Q: The target is a DUF2185 domain-containing protein from Nitrospirota, possibly just one domain of it: MHTWQFKEDRNLAVFCLRSIVKAGAVSLYGSHDSEDGMWQFLDGTEPTEPNAMIISLGEVVDLDPTVVELAGLPPGWYTMRSSRNDEWVFRKTERAGA

The starting binder is a nanobody, numbered sequentially along its chain: QVQLVESGGGLVQAGGSLRLSCAASGRLSRNYLVGWFRQAQGKEREFVATILLKLGPTYYTNSVKGRFTISRDDATNTVYLQMNSLKPEDTAIYYCAAARLNNLRLDEYEKGVEYWGQGTQVTVSS

Computed backbone of the complex, before any changes:
């Protein structure tokens, strides 16, 4: 039994990549935007039009249960790791805005 | 303040095609989804298709996959729904809708909608 730790529901829409969802790429980057609240899960590359995808937060976690560790990621922060077996490192986003 | 204006509805025979347009009168940030709901007479309004303005990923309800295509034109702030292989079951009022991605739950899409159009009728005769 997997314990859901996000405050958001499993069916929340999130930004992800086709490479992660369809082709086995590993989630190596996550963010939770301070201005719009968007959750984003990437493979460490910049998103592109062919690679961008919407899925549910629950689907991201089902593909890789270690993503539940991001439940504590505050808005305005991002996290990264070097591989599936490395620890997530949390950092505050230093954006100047748009 | 954003206003959404639909056009392109009408009467078409089964198997035919229609293209709906939704023009936005204000600027939506790239984290908005713009898409379509429909409501048949006597039924609840249901999600049809949506596109995220950031990079254009799309999401469709199962009954329209392969028949409907949603697209966007950033230069004109317009979202299109190309409807092919139309069936009488597609008869409905089609509403343009805009919502921020972070307000959306994929099983409760309607609750996250911030802006609604007035609707355009699509009638598919047999």
């Amino acid at each position: 039994m997997h314990t859901w730790q996000f405050k958001e529901d499993r069916n929340l829409a999130v930004f992800c990549l086709r490479s992660i969802v369809k082709a086995g790429a590993v989630s190596l980057y996550g963010s939770h935007d301070s201005e719009d609240g968007m959750w984003q899960f990437l493979d460490g590359t910049e998103p592109t039009e062919p690679n961008a995808m919407i899925i549910s937060l629950g689907e991201v976690v089902d593909l890789d249960p270690t993503v539940v560790e991001l439940a504590g990621l505050p808005p305005g922060w991002y996290t990264m790791r070097s591989s599936r077996n490395d620890e997530w490192v949390f950092r505050k986003t230093e954006r100047a805005g748009a | 303040q954003v206003q959404l204006v639909e056009s392109g509805g009408g009467l078409v025979q089964a198997g035919g095609s229609l293209r709906l347009s939704c023009a936005a009168s204000g600027r939506l940030s790239r984290n908005y989804l713009v898409g379509w709901f429909r409501q048949a007479q006597g039924k609840e309004r249901e999600f049809v298709a949506t596109i995220l303005l950031k990079l254009g990923p799309t999401y469709y309800t199962n009954s329209v996959k392969g028949r409907f295509t949603i697209s966007r034109d950033d230069a004109t702030n317009t979202v299109y729904l190309q409807m092919n292989s139309l069936k009488p079951e597609d008869t409905a009022i089609y509403y343009c809708a805009a919502a921020r991605l972070n307000n959306l739950r994929l099983d409760e899409y309607e609750k996250g909608v911030e802006y609604w159009g007035q609707g355009t009728q699509v009638t598919v005769s047999s």

Where do they meet?

A: The target offers a largely hydrophobic patch of strand residues, including Ala13, Phe15, Met38 and Ala52 to Ile55. Around it lie loop residues such as Asp9, Asn11 and Asp36, and the helical Glu49. The binder engages mainly through CDR2 and CDR3. However plausible they seem, all structures and binding effects here are computed, not measured. Each variant is built on and compared with the incumbent, the best design so far.

Q: Should a binder with p.Leu52Ile, p.Lys54Glu and p.Arg105Asn bind worse than the starting design?

A: Yes, far worse, by prediction. Originally, CDR2's Leu52 rests on target Phe15 and Ile54, Lys54 lies against Phe15 and hydrogen-bonds to Gln40, and CDR3's Arg105 forms a salt bridge with Asp9. The variant has no reliable pose, so no single edit can be blamed.

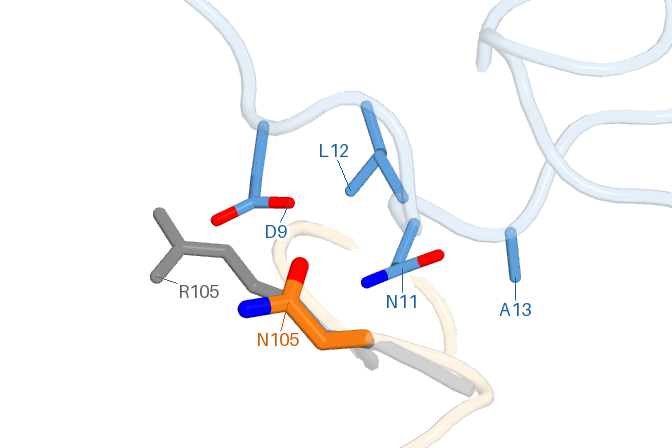
The p.Arg105Asn edit, with the old side chain gray, the new one orange, and target Asp9, Asn11, Leu12 and Ala13 blue. These views use one predicted model apiece and draw its polar contacts as dashes; some don't hold up in repeat predictions, and the text doesn't count them.

Q: Consider p.Lys54Asn alone. Does it raise, lower or preserve binding?

A: It lowers predicted binding. Asparagine only grazes target Phe15, and the hydrogen bond to Gln40 disappears. Lysine probably suits this spot because its long hydrocarbon stem covers the ring while its amine reaches a polar partner.

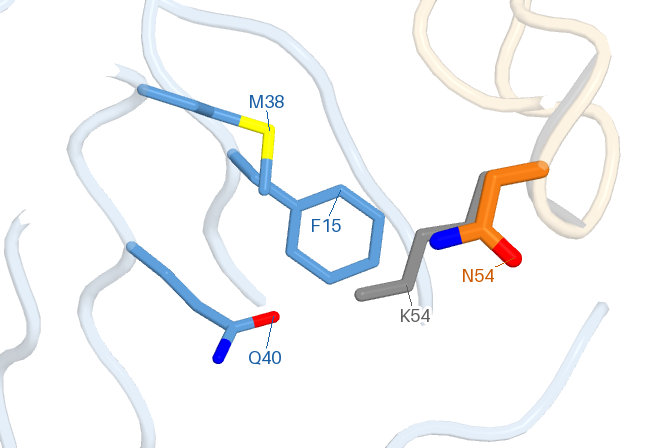
The p.Lys54Asn edit beside target Phe15, Met38 and Gln40.

Q: Is the effect of p.Pro57Tyr on affinity positive, negative or null?

A: Strongly negative, as modelled. Pro57 in CDR2 nestles against target Ala52, Met53 and Ile54, whereas tyrosine yields no dependable complex. Its large ring may not fit there, and the loop may miss proline's rigidity.

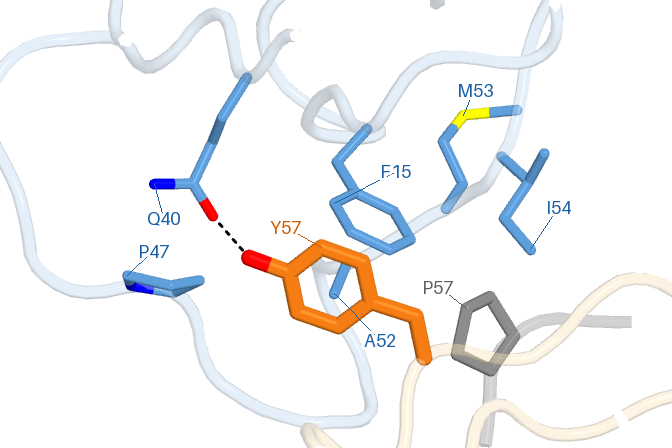
The p.Pro57Tyr edit with target Phe15, Ala52, Met53 and Ile54.

Q: Would p.Arg105Ser bind worse than the incumbent?

A: Yes, it is predicted to. Arginine lies along target Asp9 and Asn11 and pairs with the aspartate's charge. Serine merely brushes Asn11, and the binder's Asp107 also stops packing there. A long, positive side chain seems useful beside this acidic loop.

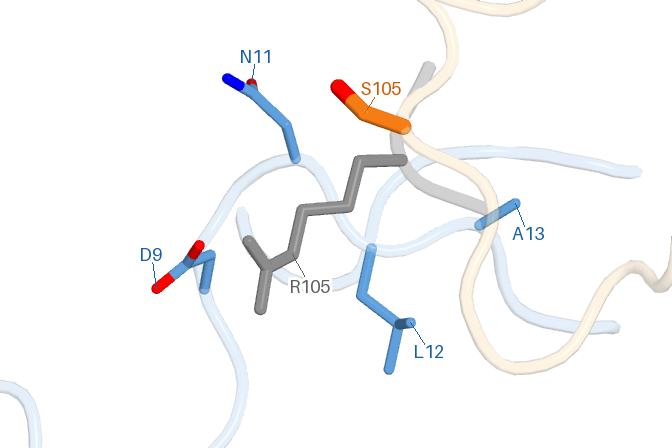
The p.Arg105Ser edit near target Asp9, Asn11, Leu12 and Ala13.

Q: What does p.Leu104Ala do to binding?

A: It raises predicted binding, and this variant becomes the incumbent. Either residue at this CDR3 position makes a backbone-to-backbone hydrogen bond with target Ala13. The unchanged contact does not explain the gain, though it suggests leucine's bulk is unnecessary.

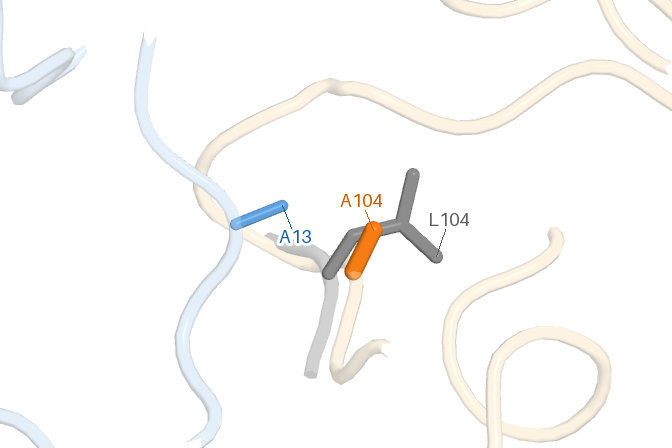
The p.Leu104Ala edit next to target Ala13.

Q: With Ala104 carried forward, is p.Pro57Lys positive, negative or null?

A: The computed effect is strongly negative. Of proline's three target partners, lysine keeps only Ala52, and it brings a positive charge near target Arg18, where repulsion is likely. The binder's Arg100 gains contact with Asp36, but Leu55 leaves Ala52, framework Arg72 loses its salt bridge to Glu49, and Asn102 loses its hydrogen bond to the Asp36 backbone.

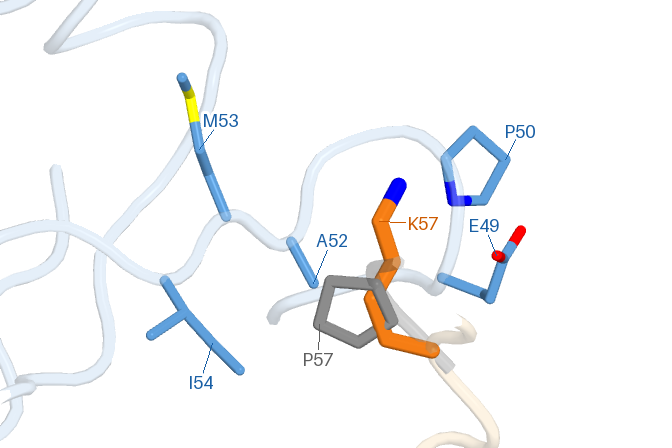
The p.Pro57Lys edit among target Glu49, Ala52, Met53 and Ile54.

Q: Should p.Pro57His bind worse than the incumbent?

A: Yes, much worse in the prediction. Proline's fit against target Ala52 to Ile54 gives way to no trustworthy pose. Histidine is usually uncharged, as is tyrosine, so size or loop shape explains the pattern at this position better than charge alone.

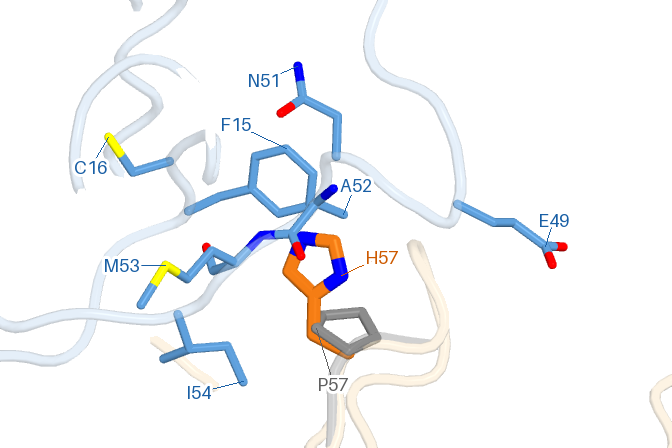
The p.Pro57His variant laid onto the earlier design's pose, with target Phe15, Ala52, Met53 and Ile54.

Q: Take p.Asn31Asp, p.Leu101Glu and p.Leu106Thr together. Do they raise, lower or preserve binding?

A: They sharply lower predicted binding. In the incumbent, CDR1's Asn31 hydrogen-bonds to target Asp36. In CDR3, Leu101 covers Ala13, Val14, Phe15, Met38 and Ile54, while Leu106 contacts Ala13, Ile55 and Ser56. The variant has no convincing placement. An acid facing Asp36, a charge on the hydrophobic patch and a shorter residue at 106 could each contribute.

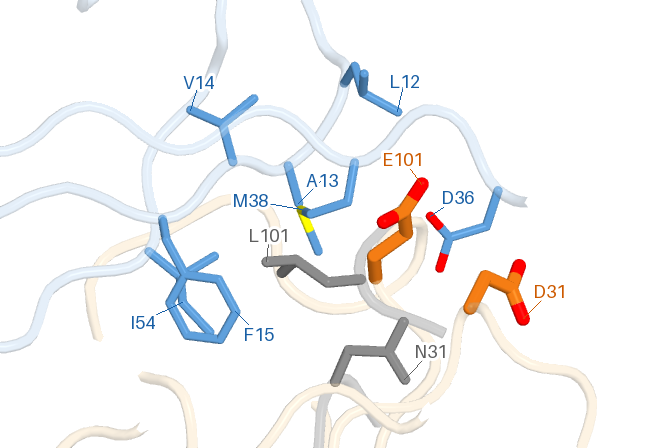
The p.Leu101Glu and p.Asn31Asp edits with target Ala13, Phe15, Asp36, Met38 and Ile54.

Q: Which way does p.Leu33Tyr move affinity, if at all?

A: Far downward, as modelled. Both residues at this CDR1 position only skim target Ile54. Elsewhere, the binder's Asn31 loses its hydrogen bond to Asp36, Leu55 comes off Thr48, and Leu101 comes off Val14. The larger ring may disturb the neighbouring loops.

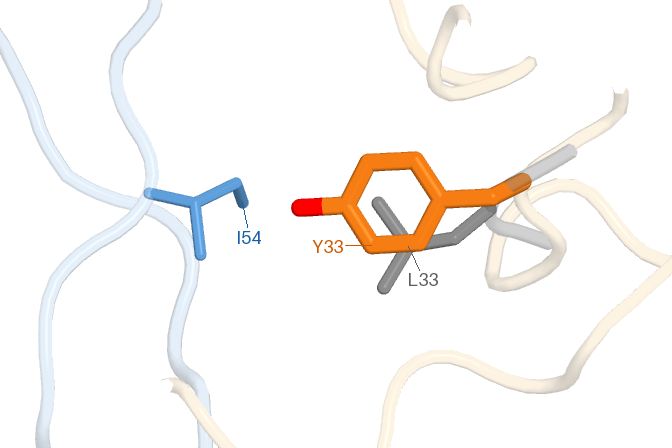
The p.Leu33Tyr edit near target Ile54.

Q: Would p.Lys54Phe, p.Leu101Phe and p.Asn102Leu together bind worse than the incumbent?

A: Yes, weaker binding is expected. The binder's Phe54 touches target Phe15 and Met38 but cannot hydrogen-bond to Gln40. Phe101 keeps leucine's partners. Leu102 rests on Asp36 and Gly37 without asparagine's bond to the Asp36 backbone. Pro57 gains Phe15, while Asn31 loses its bond to Asp36 and Leu55 leaves Ala52. The added packing may not repay the lost hydrogen bonds, but the edits cannot be judged separately.

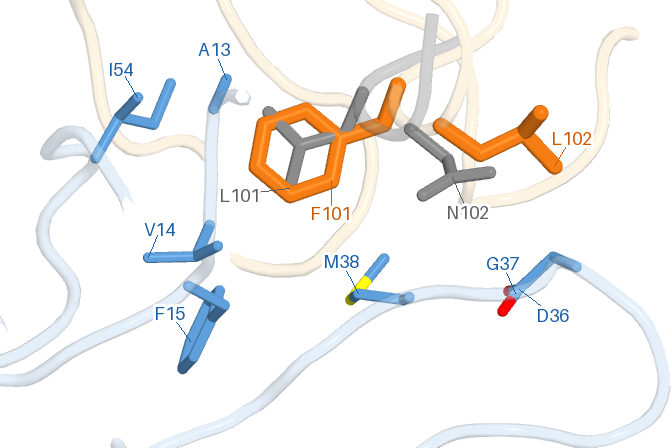
The p.Leu101Phe and p.Asn102Leu edits with target Phe15, Asp36, Gly37, Met38 and Ile54.

Q: Does p.Leu55Gly raise, lower or preserve binding?

A: It greatly lowers predicted binding. This CDR2 leucine spans target Pro47, Thr48, Glu49 and Ala52. Glycine makes only faint contact with Phe15, Glu49 and Ala52, and the binder's Lys54 slips off Phe15. Removing the side chain probably both uncovers that surface and loosens the loop.

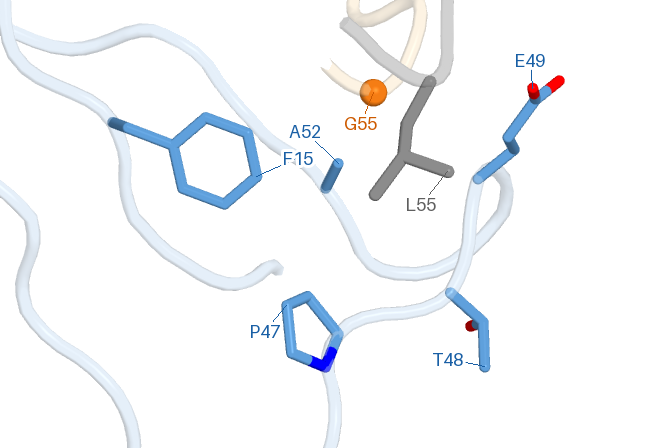
The p.Leu55Gly edit with target Phe15, Pro47, Thr48, Glu49 and Ala52.

Q: Is the combined effect of p.Leu101Tyr, p.Asn102Leu and p.Leu106Arg positive, negative or null?

A: Heavily negative, by prediction, with no credible pose. The edits put a hydroxyl where Leu101 meets the target's hydrophobic patch, remove the amide at 102, which hydrogen-bonds to Asp36, and place a charge where Leu106 meets Ala13 and Ile55. Which matters most is unresolved.

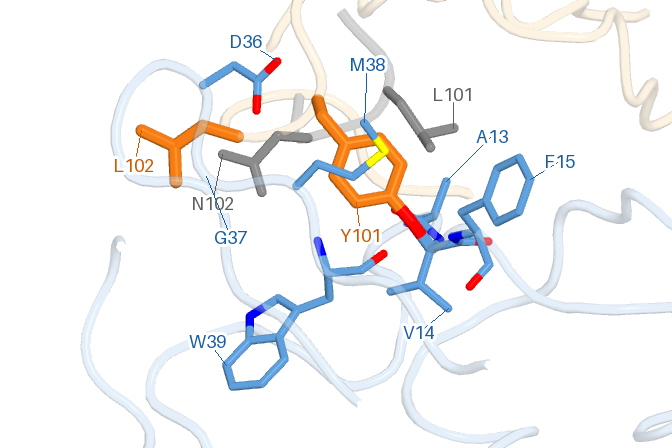
The p.Leu101Tyr and p.Asn102Leu edits with target Ala13, Phe15, Asp36, Gly37 and Met38.

Q: Should p.Leu52Phe, p.Pro57Glu and p.Tyr59Phe, all in CDR2, bind worse than the incumbent?

A: Yes, the predicted drop is large, and the pose is uncertain. Leu52 and Pro57 both press on target Ile54 in the incumbent, while Tyr59 has no consistent contact. Losing proline could suffice, given the single edits there, but the other changes may contribute.

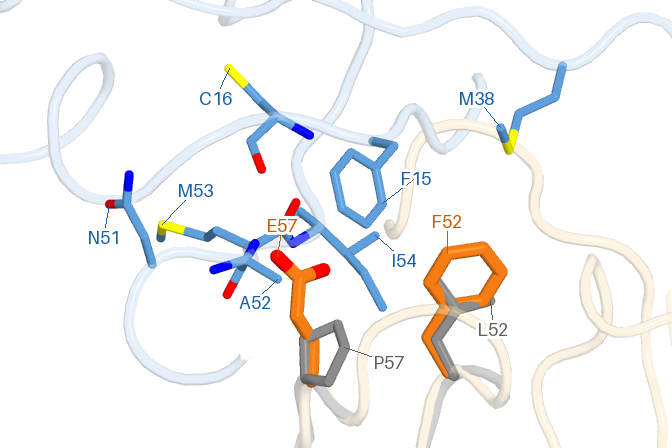
The p.Pro57Glu and p.Leu52Phe edits laid onto the earlier design's pose, with target Phe15, Ala52, Met53 and Ile54.

Q: Consider p.Asn31Ser. What happens to binding?

A: It rises in the prediction, making this the incumbent. Like asparagine, serine sits against target Asp36 and hydrogen-bonds to it. The smaller donor may fit more easily, but the contacts themselves show no reason for the gain.

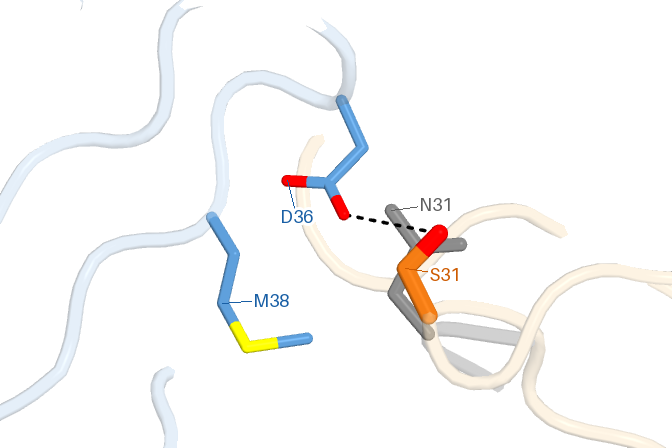
The p.Asn31Ser edit beside target Asp36 and Met38.

Q: With Ala104 and Ser31 in place, is p.Lys111Glu positive, negative or null?

A: Roughly null, as computed, so the edit is not kept. Neither residue at this CDR3 position makes lasting contact with the target, which probably explains why reversing the charge matters so little.

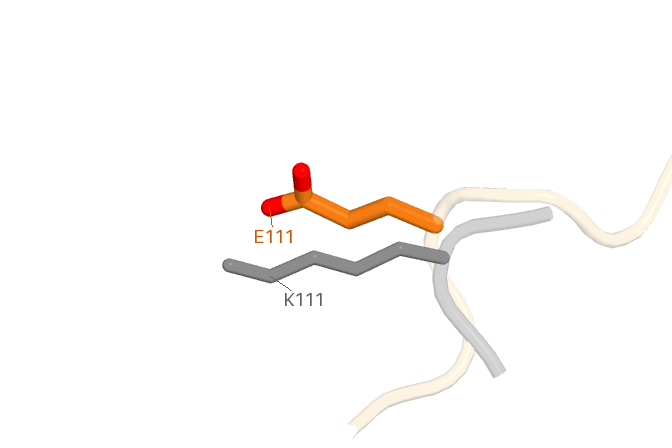
The p.Lys111Glu edit, with no target residue close enough to draw.

Q: Would p.Leu101Phe, p.Asn102Ser and p.Gly112Ala together bind worse than the incumbent?

A: No, they are predicted to bind better, and all three are kept. The incumbent's Leu101 now contacts target Ala13, Val14, Phe15 and Met38, and phenylalanine adds Ile54. Ser102 retains the hydrogen bond to the Asp36 backbone and the contact with Gly37. Position 112 stays clear of the target. The binder's Leu55 gains Phe15, although Ser31 loses its bond to Asp36 and Leu52 leaves Ile54. Fuller coverage of the patch with polar bonding kept at 102 is a plausible explanation. Still, Phe101 also appears in a weaker variant, and no edit here earns individual credit.

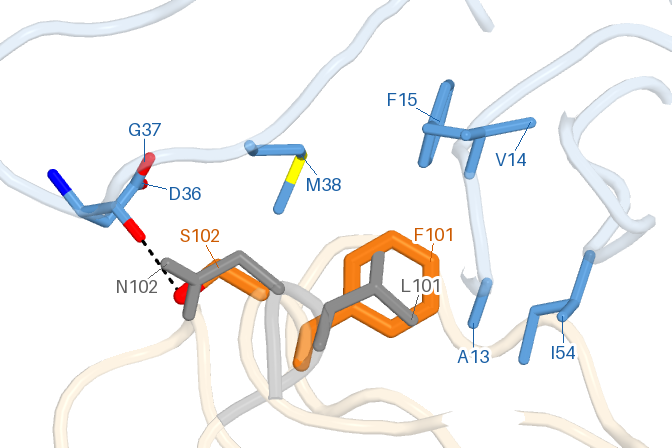
The p.Leu101Phe and p.Asn102Ser edits with target Ala13, Phe15, Asp36, Gly37, Met38 and Ile54.

Q: Which design is best overall?

A: That last variant, which carries p.Asn31Ser, p.Leu101Phe, p.Asn102Ser, p.Leu104Ala and p.Gly112Ala. It has a confidently modelled interface and is predicted to bind far better than the start. Its sequence is: QVQLVESGGGLVQAGGSLRLSCAASGRLSRSYLVGWFRQAQGKEREFVATILLKLGPTYYTNSVKGRFTISRDDATNTVYLQMNSLKPEDTAIYYCAAARFSNARLDEYEKAVEYWGQGTQVTVSS

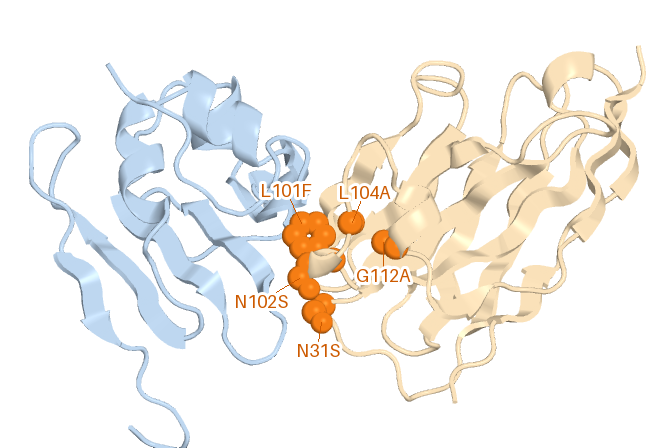
The whole final complex, with the target pale blue, the binder pale orange, and side chains that differ from the start as orange spheres.

Q: What does this target want from a binder?

A: The predictions favor hydrophobic cover for the target's strands, from binder Leu52, Leu55, Leu106, a leucine or phenylalanine at 101, and the compact Pro57. Around that core they favor matched polar partners: Lys54 reaching target Gln40, Arg105 pairing with Asp9, and a donor at 102 for the Asp36 backbone. The best design also keeps Arg72 against Glu49, Asp107 against Asn11, and backbone hydrogen bonds from 104 and 106 to Ala13 and Asn11. Small residues are preferred at 31 and 104, while charge at 111 matters little.

They argue against replacing Pro57 with larger residues, stripping Leu55, shortening Lys54 or Arg105, and putting tyrosine at 33. Charges at 101 or 106 and leucine at 102 also look unfavorable, though that evidence comes only from combined edits.